Interviewer: Our target is a fungal GXWXG protein, or possibly one domain of it: MIAPEKKFFDLTRVTGHIPEKDVETIFDKLKPVSPSFMIGEWTGGDFDTGHIGHKYLTDMRWAGKAFRSLDDGDPILIYNDKGQRVWNKDWGHASLREMVFRNVTSTSMIYDEKPIFDHFRFITDDMVAGAMESPKMFGTESTYYFYLTRLK

The starting design is a 69-residue minibinder: MLEEIIKKSAKGPVEVTWDELVEVVRELRKESGDNFYIEYIDGEDRYEFHLRDKKSNKVLVRLSIKKNE

In silico complex, binder last:
């Protein structure tokens, strides 16, 4: 019996295609995180499930997120030409709120000016799983999965 | 906008656009800080959002968004 947190962590090490449903099944079993758990700086990665978000974040050189307080976060950091993490102004800021998503009360990030919700779950003290929904931008039939690793 | 939506939501979920949802959350954040949470309900033909007071669990605002638009 392997805990869902360990299964999700092991998925982050898989290269190549992973069916979205396989990620979803594990994500839905993960433990919640509090909003304060999310404070700090995070690098990120994702999964190749066929979701267009995979190409989109790769093309923009997505570097992760930063949260300074519950109401002051940078959802999209990118790598500049010097390899430095810089805020992407085009994506604005975001806030953190407790949210019930798929019957689990956890923390979600809400963009200040875009109809995008990122739902977080626990993997380790230094990692969270993410599920991004944006029906307006990507339709309602698919969820984009990613993960964040705390910068130390 | 928040006061009108609160009045309407007493009678049932208020239908909004995604942009309006973002605005309502922003307005409630200004008034309540982090004293509310969001119940996100992924229904068959609609998303529903209940913005609830953390202490009482009372529903402050009920919003609905159609999936097929």
């Amino acid at each position: 019996m392997i805990a869902p947190e360990k299964k999700f962590f092991d998925l982050t090490r898989v290269t190549g295609h992973i069916p979205e449903k396989d990620v979803e099944t594990i994500f839905d079993k993960l433990k919640p995180v509090s909003p304060s758990f999310m404070i700090g700086e995070w690098t990120g990665g994702d999964f190749d499930t066929g979701h267009i978000g995979h190409k989109y974040l790769t093309d923009m050189r997505w570097a992760g997120k930063a949260f300074r307080s519950l109401d002051d976060g940078d959802p999209i950091l990118i790598y500049n030409d010097k390899g430095q993490r810089v805020w992407n102004k085009d994506w604005g800021h975001a806030s953190l709120r407790e949210m019930v998503f798929r019957n689990v009360t956890s923390t979600s990030m809400i963009y200040d000016e875009k109809p995008i919700f990122d739902h977080f779950r626990f993997i380790t003290d230094d990692m969270v799983a993410g599920a991004m929904e944006s029906p307006k931008m990507f339709g309602t039939e698919s969820t984009y999965y990613f993960y964040l690793t705390r910068l130390k | 906008m928040l006061e009108e939506i609160i009045k309407k939501s007493a009678k049932g979920p208020v239908e909004v656009t995604w942009d309006e949802l973002v605005e309502v959350v922003r307005e409630l954040r200004k008034e309540s800080g982090d004293n509310f949470y969001i119940e996100y309900i992924d229904g068959e033909d609609r998303y529903e959002f209940h913005l609830r007071d953390k202490k009482s669990n009372k529903v402050l605002v009920r919003l609905s968004i159609k999936k097929n638009e």

Where do they meet?

Designer: The binder's second helix lies over the target's I110, P115 and F117, its first strand pairs with the target's strand at E98 to V100, and its second strand reaches toward P135. Residues we name from 70 upward are the target's, and lower numbers are the binder's. Every structure and outcome here is computed, and none is measured.

Interviewer: Evaluate the effect of W18L on affinity.

Designer: Predicted affinity decreases. W18, on the second helix, spans the target's P115, F117 and P135. The variant has no reliable pose, but leucine is probably too small to cover that patch.

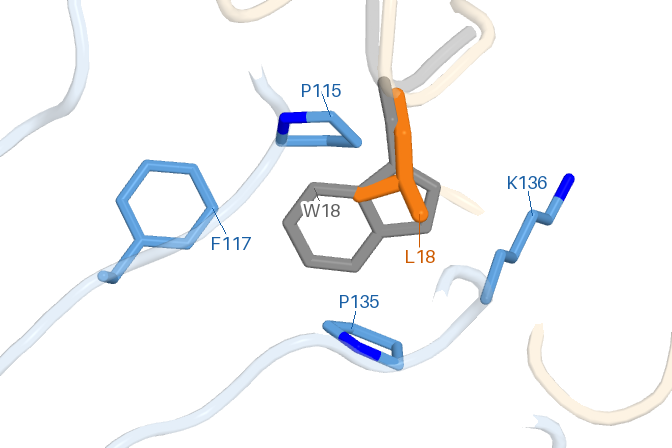
W18L beside the target's P115, F117, P135 and K136, with the old side chain gray, the new one orange and target residues blue. These views use one predicted model apiece and draw its polar contacts as dashes; a bond that most other predictions lack is treated as absent in the text.

Interviewer: True or false: F49N would boost affinity.

Designer: False; predicted affinity goes down. F49, on the second strand, rests against the target's F117. Polar asparagine is a poor substitute for that ring contact, which may be why no convincing pose emerges.

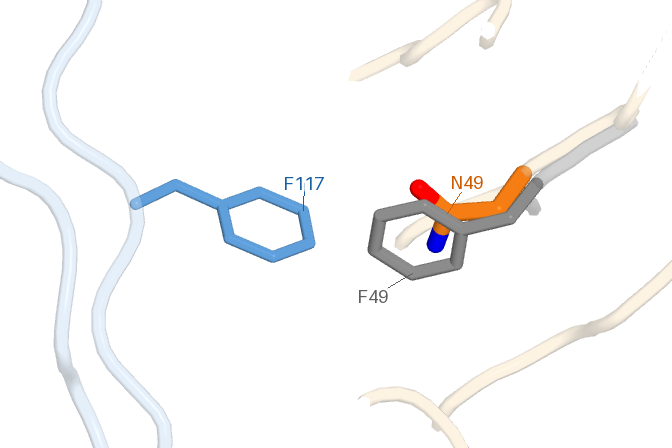
F49N near the target's F117.

Interviewer: Do F36W, E39D and K54L together give the target a stronger partner?

Designer: No, a weaker one is predicted. In the first strand, F36 leans on the target's R97 and E39 on V100, while loop residue K54 grazes E98. The variant's placement is uncertain, and no single swap can be blamed.

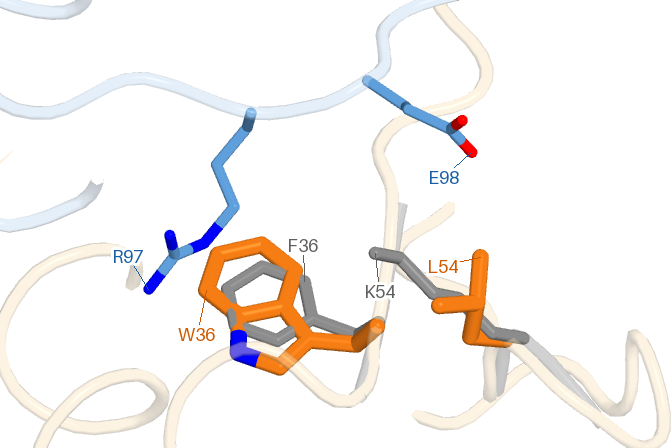
F36W and K54L with the target's R97 and E98.

Interviewer: Is Y40R likely to gain or lose affinity?

Designer: It is predicted to gain, and becomes the current lead. Arginine keeps tyrosine's packing on the target's M99 and F101 and the first strand's backbone hydrogen bonding to V100, then adds a salt bridge to E133. Its long stem and charged tip seem to suit a greasy patch with an acidic edge.

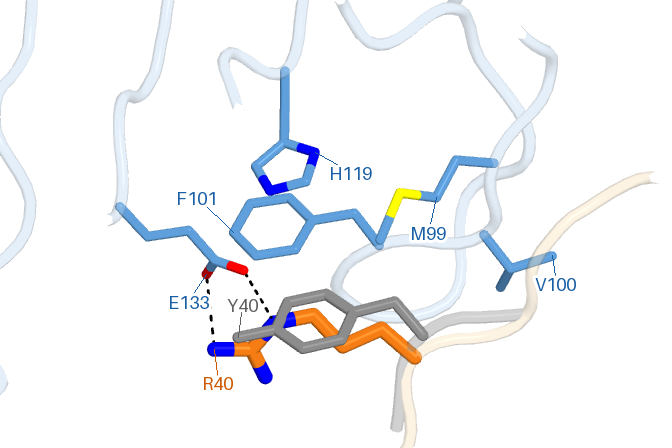
Y40R among the target's M99, V100, F101, H119 and E133.

Interviewer: Would R29Q compromise the binder's hold?

Designer: Yes, according to the prediction. From the second helix, R29 forms a salt bridge with the target's D71 and hydrogen bonds to the backbone of L70 and L96. Glutamine loses these, managing a hydrogen bond to S95 and packing on R97. That apparently falls short, even without arginine's positive charge beside R97.

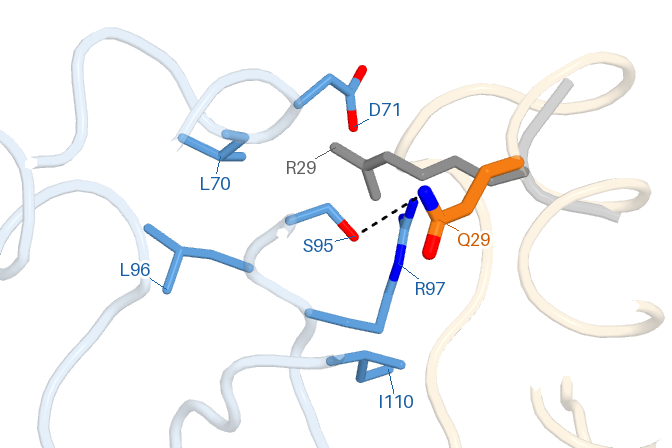
R29Q with the target's L70, D71, S95, L96, R97 and I110.

Interviewer: What does R40L do to affinity?

Designer: Modelled affinity decreases, and no dependable pose remains. Leucine might suit the target's M99 and F101, but it offers E133 no charge. Hydrophobicity alone seems insufficient here.

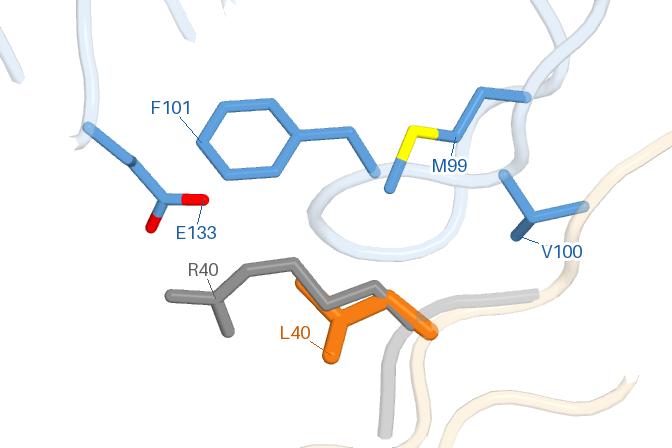
R40L with the target's M99, V100, F101 and E133.

Interviewer: True or false: W18D would raise affinity.

Designer: False; predicted affinity drops sharply. W18 covers the target's P115, F117, P135 and K136. The variant cannot be placed with confidence, but a small charged group on this mostly nonpolar surface is plausibly even less welcome than leucine.

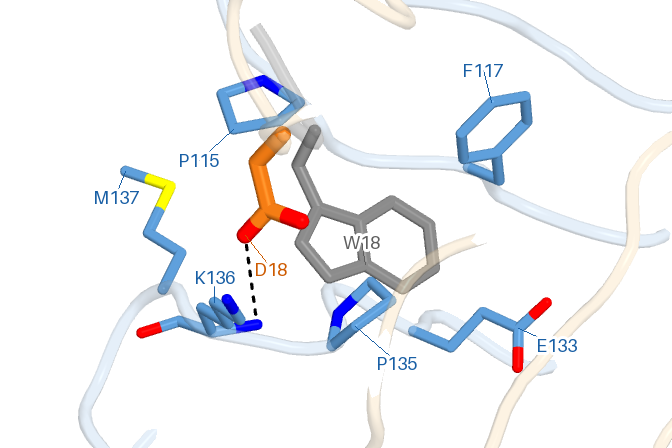
W18D near the target's P115, F117, E133, P135, K136 and M137.

Interviewer: Does N68L make a stronger partner than the current lead?

Designer: Yes, a far stronger one in the prediction, so it takes over. N68, in the tail, only brushes the target's E141. Leucine nestles against P135, G139, T140 and E141, with a backbone hydrogen bond to E141. The binder's Y47 also engages E141, though W18 leaves P115. The tail seems to have become an extra anchor.

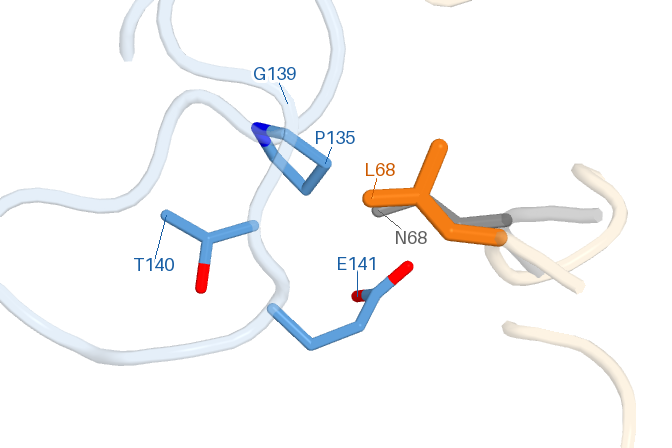
N68L against the target's P135, G139, T140 and E141.

Interviewer: Assess whether V22S gains or loses affinity.

Designer: It is predicted to lose a great deal. V22, on the second helix, packs against the target's F117, whereas serine only skims K114, P115 and F117. This spot probably needs nonpolar bulk.

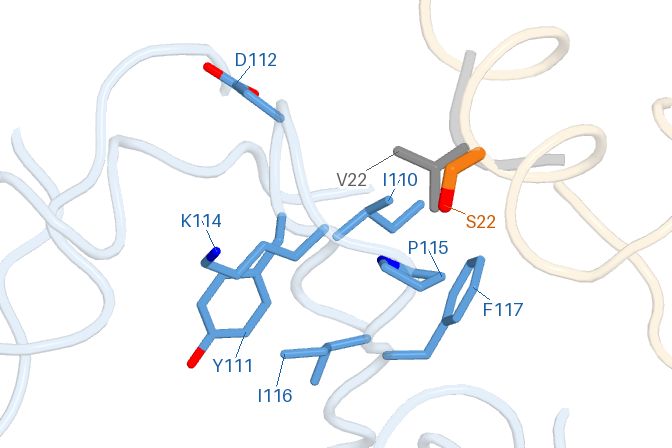
V22S beside the target's I110 to D112 and K114 to F117.

Interviewer: Would D19S loosen the hold?

Designer: Yes, it is expected to. D19, on the same helix, touches the target's P115 and forms a salt bridge with K136. Serine makes no lasting contact, and the binder shifts, moving W18 from P135 and K136 toward I110 and E113. The charge pair may help position the helix.

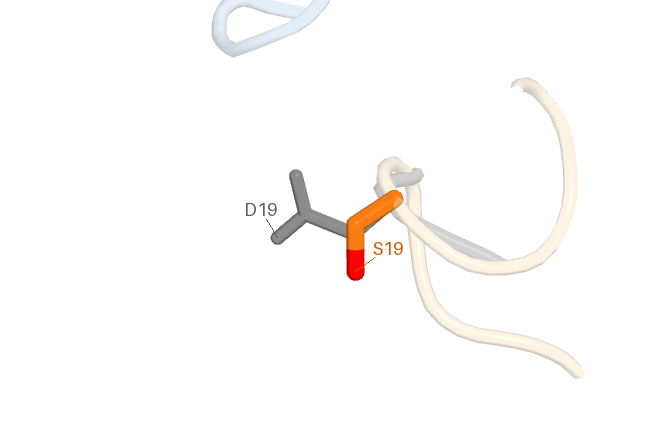
D19S, with the old binder laid onto the new pose and no target residue near enough to draw.

Interviewer: Evaluate R26K, D34N and E39D together.

Designer: Predicted affinity increases, making this the current lead. On the helix, K26 keeps arginine's hydrogen bond to the target's D112 backbone and adds a salt bridge with E113. In the loop, N34 removes a negative charge near D71 and packs on L70. D39 nearly lets go of V100, and R40 loses its backbone bond there. The charge changes look helpful, but no swap can claim the credit alone.

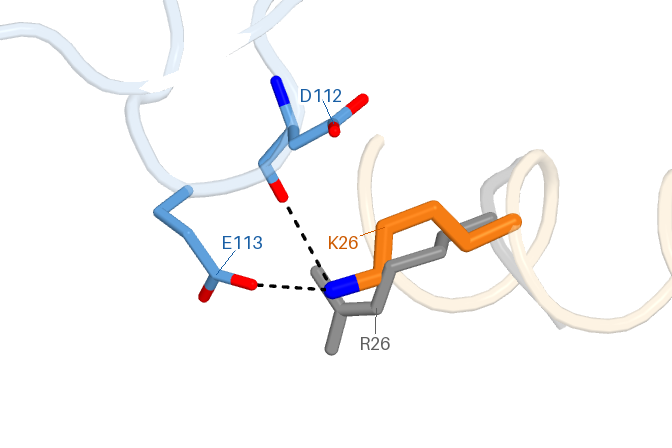
R26K with the target's D112 and E113.

Interviewer: True or false: L21G would improve affinity.

Designer: False; computed affinity falls steeply. L21 presses on the target's F117, and glycine leaves no side chain to do so. The binder's F49 switches from M99 to F117, apparently without making up the loss. Glycine may also destabilize the helix.

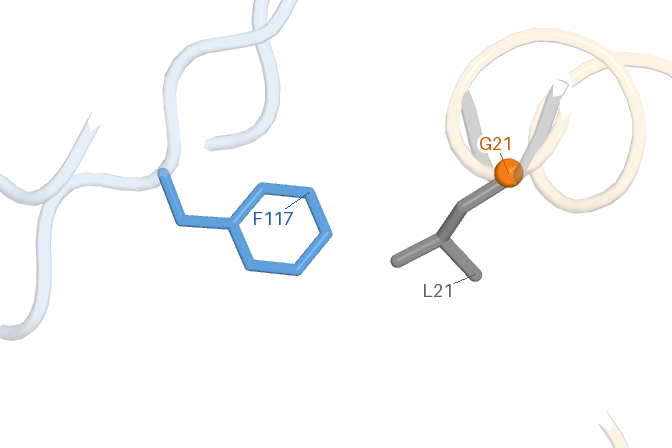
L21G near the target's F117.

Interviewer: Does K67L give the target a stronger partner?

Designer: No, a much weaker one is predicted. K67, in the tail, lies against the target's E141, while leucine just grazes P135. The binder shifts, and W18 leaves P135 and K136. Lysine probably suits that acidic neighbor better, though the local contact hardly explains so large an effect.

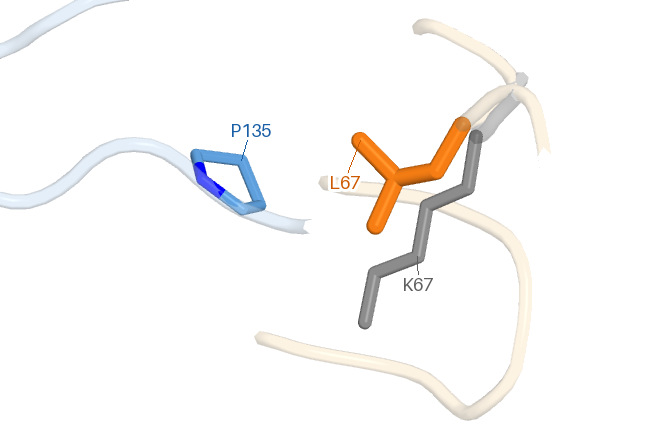
K67L near the target's P135, with the old binder laid onto the new pose.

Interviewer: Is N34G likely to gain or lose affinity?

Designer: Likely neither; predicted affinity holds, and the current lead stays. Asparagine's packing on the target's L70 gives way to a backbone hydrogen bond with R97, while the binder's G33 and F36 lose theirs. The loop seems to trade contacts at little cost.

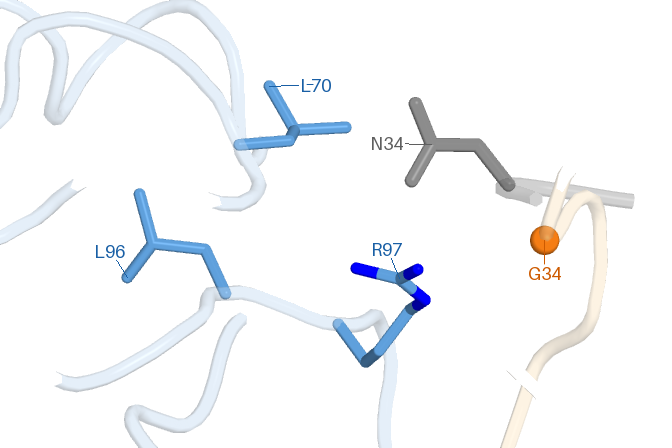
N34G with the target's L70, L96 and R97.

Interviewer: Would K54H compromise the hold?

Designer: Unlikely; the modelled hold stays about the same, so K54 remains. Its salt bridge with the target's E98 becomes a hydrogen bond from histidine, which appears to serve as well.

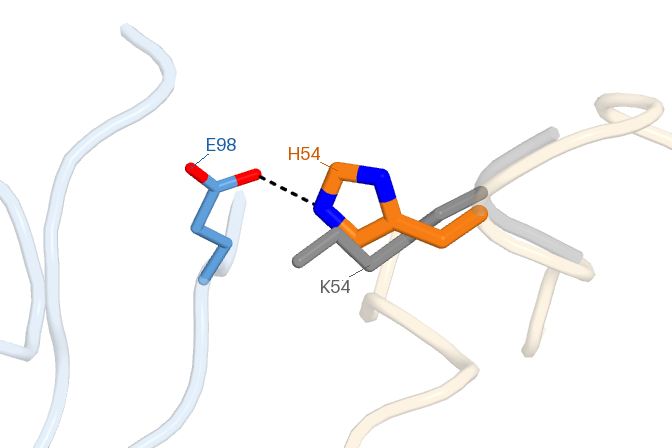
K54H beside the target's E98.

Interviewer: What is the effect of R29I?

Designer: There is no discernible effect on predicted affinity, and we keep R29. Isoleucine still packs on the target's R97, giving up D71 and S95 but removing the like-charge pairing. So arginine is not essential. Isoleucine's nonpolar bulk may compensate where glutamine, in an earlier lead, does not, but the contacts don't settle it.

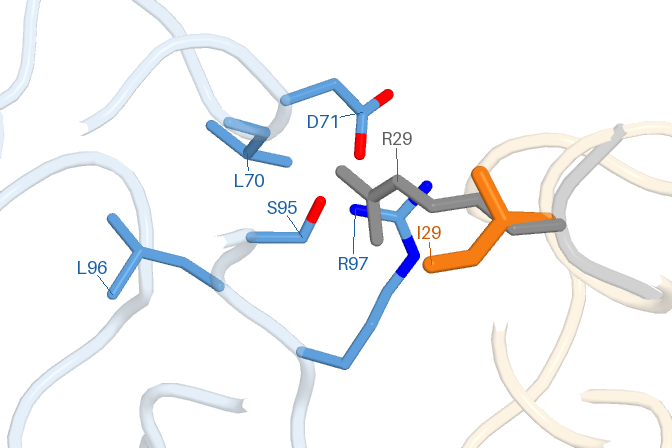
R29I with the target's L70, D71, S95, L96 and R97.

Interviewer: True or false: D19E would boost affinity.

Designer: False; predicted affinity stays level, so D19 stays too. Glutamate preserves the contact with the target's P115 and the salt bridge to K136. Given serine's result, charge seems to matter more than length.

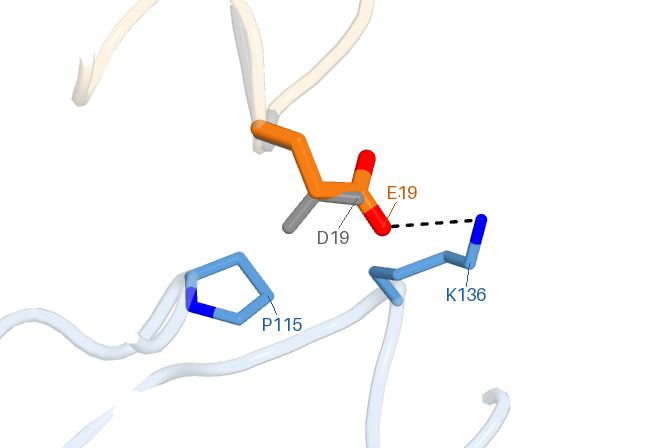
D19E with the target's P115 and K136.

Interviewer: Do R29I, F36L and Y47V together make a stronger partner?

Designer: No, a far weaker one is predicted. I29 touches the target's R97 and I110, but L36 loses phenylalanine's packing and backbone bond with R97, and V47 loses tyrosine's packing and hydrogen bond with E141. Since R29I alone is neutral, suspicion falls on the aromatic losses, separately or in combination.

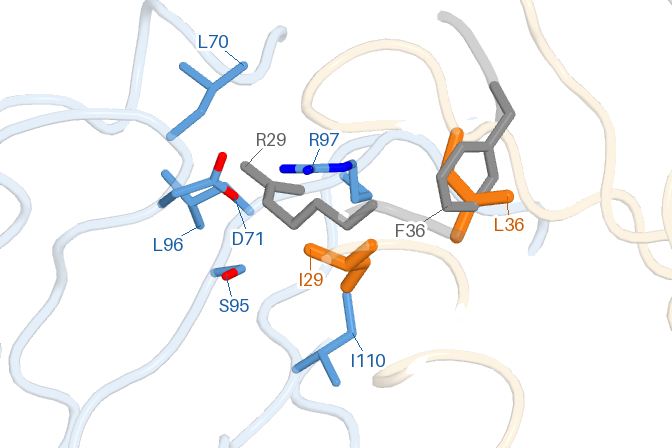
R29I and F36L with the target's L70, D71, S95, L96, R97 and I110.

Interviewer: Assess whether D39E gains or loses affinity.

Designer: Likely neither; computed affinity holds, and D39 remains. Glutamate restores packing on the target's V100, and R40 regains its backbone bond there, while R29 and N34 slip off D71 and L70. This suggests the earlier triple swap's predicted gain comes from R26K, D34N or both.

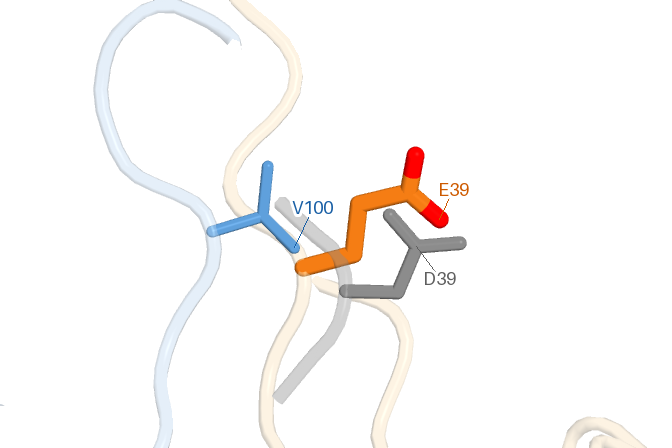
D39E beside the target's V100.

Interviewer: Which design comes out best overall?

Designer: The one carrying R26K, D34N, E39D, Y40R and N68L, with a confidently modelled interface and far better predicted binding than the start: MLEEIIKKSAKGPVEVTWDELVEVVKELRKESGNNFYIDRIDGEDRYEFHLRDKKSNKVLVRLSIKKLE

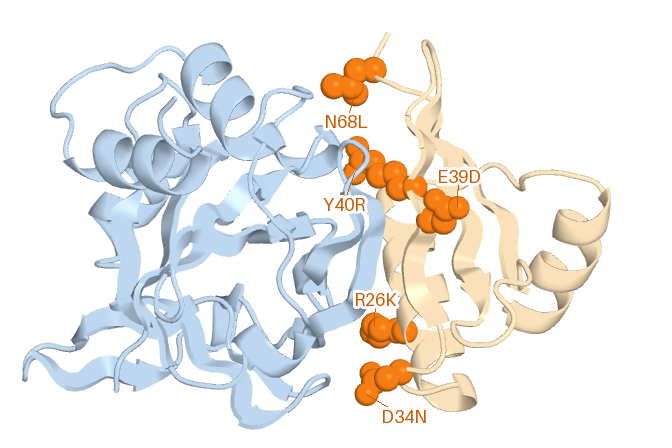
The whole final complex, target pale blue and binder pale orange, with side chains that differ from the start as orange spheres.

Interviewer: What does this target want from a binder?

Designer: The predictions favor nonpolar cover around its F117, P135 and M99, supplied by the binder's W18, L21, V22 and F49, with I38 pairing along the target's strand. They favor leucine at 68 against the target's P135 to E141 stretch, and complementary charges nearby: an acid at 19 for K136, arginine at 40 for E133, and lysine at 67 beside E141. K26 and an uncharged residue at 34 fit too, though their separate contributions are unresolved.

Positions 29, 34, 39 and 54 tolerate some substitutions. The predictions argue against shrinking the nonpolar anchors or making them polar, stripping the charge from 19, 40 or 67, placing glutamine at 29, and replacing both F36 and Y47 with smaller side chains.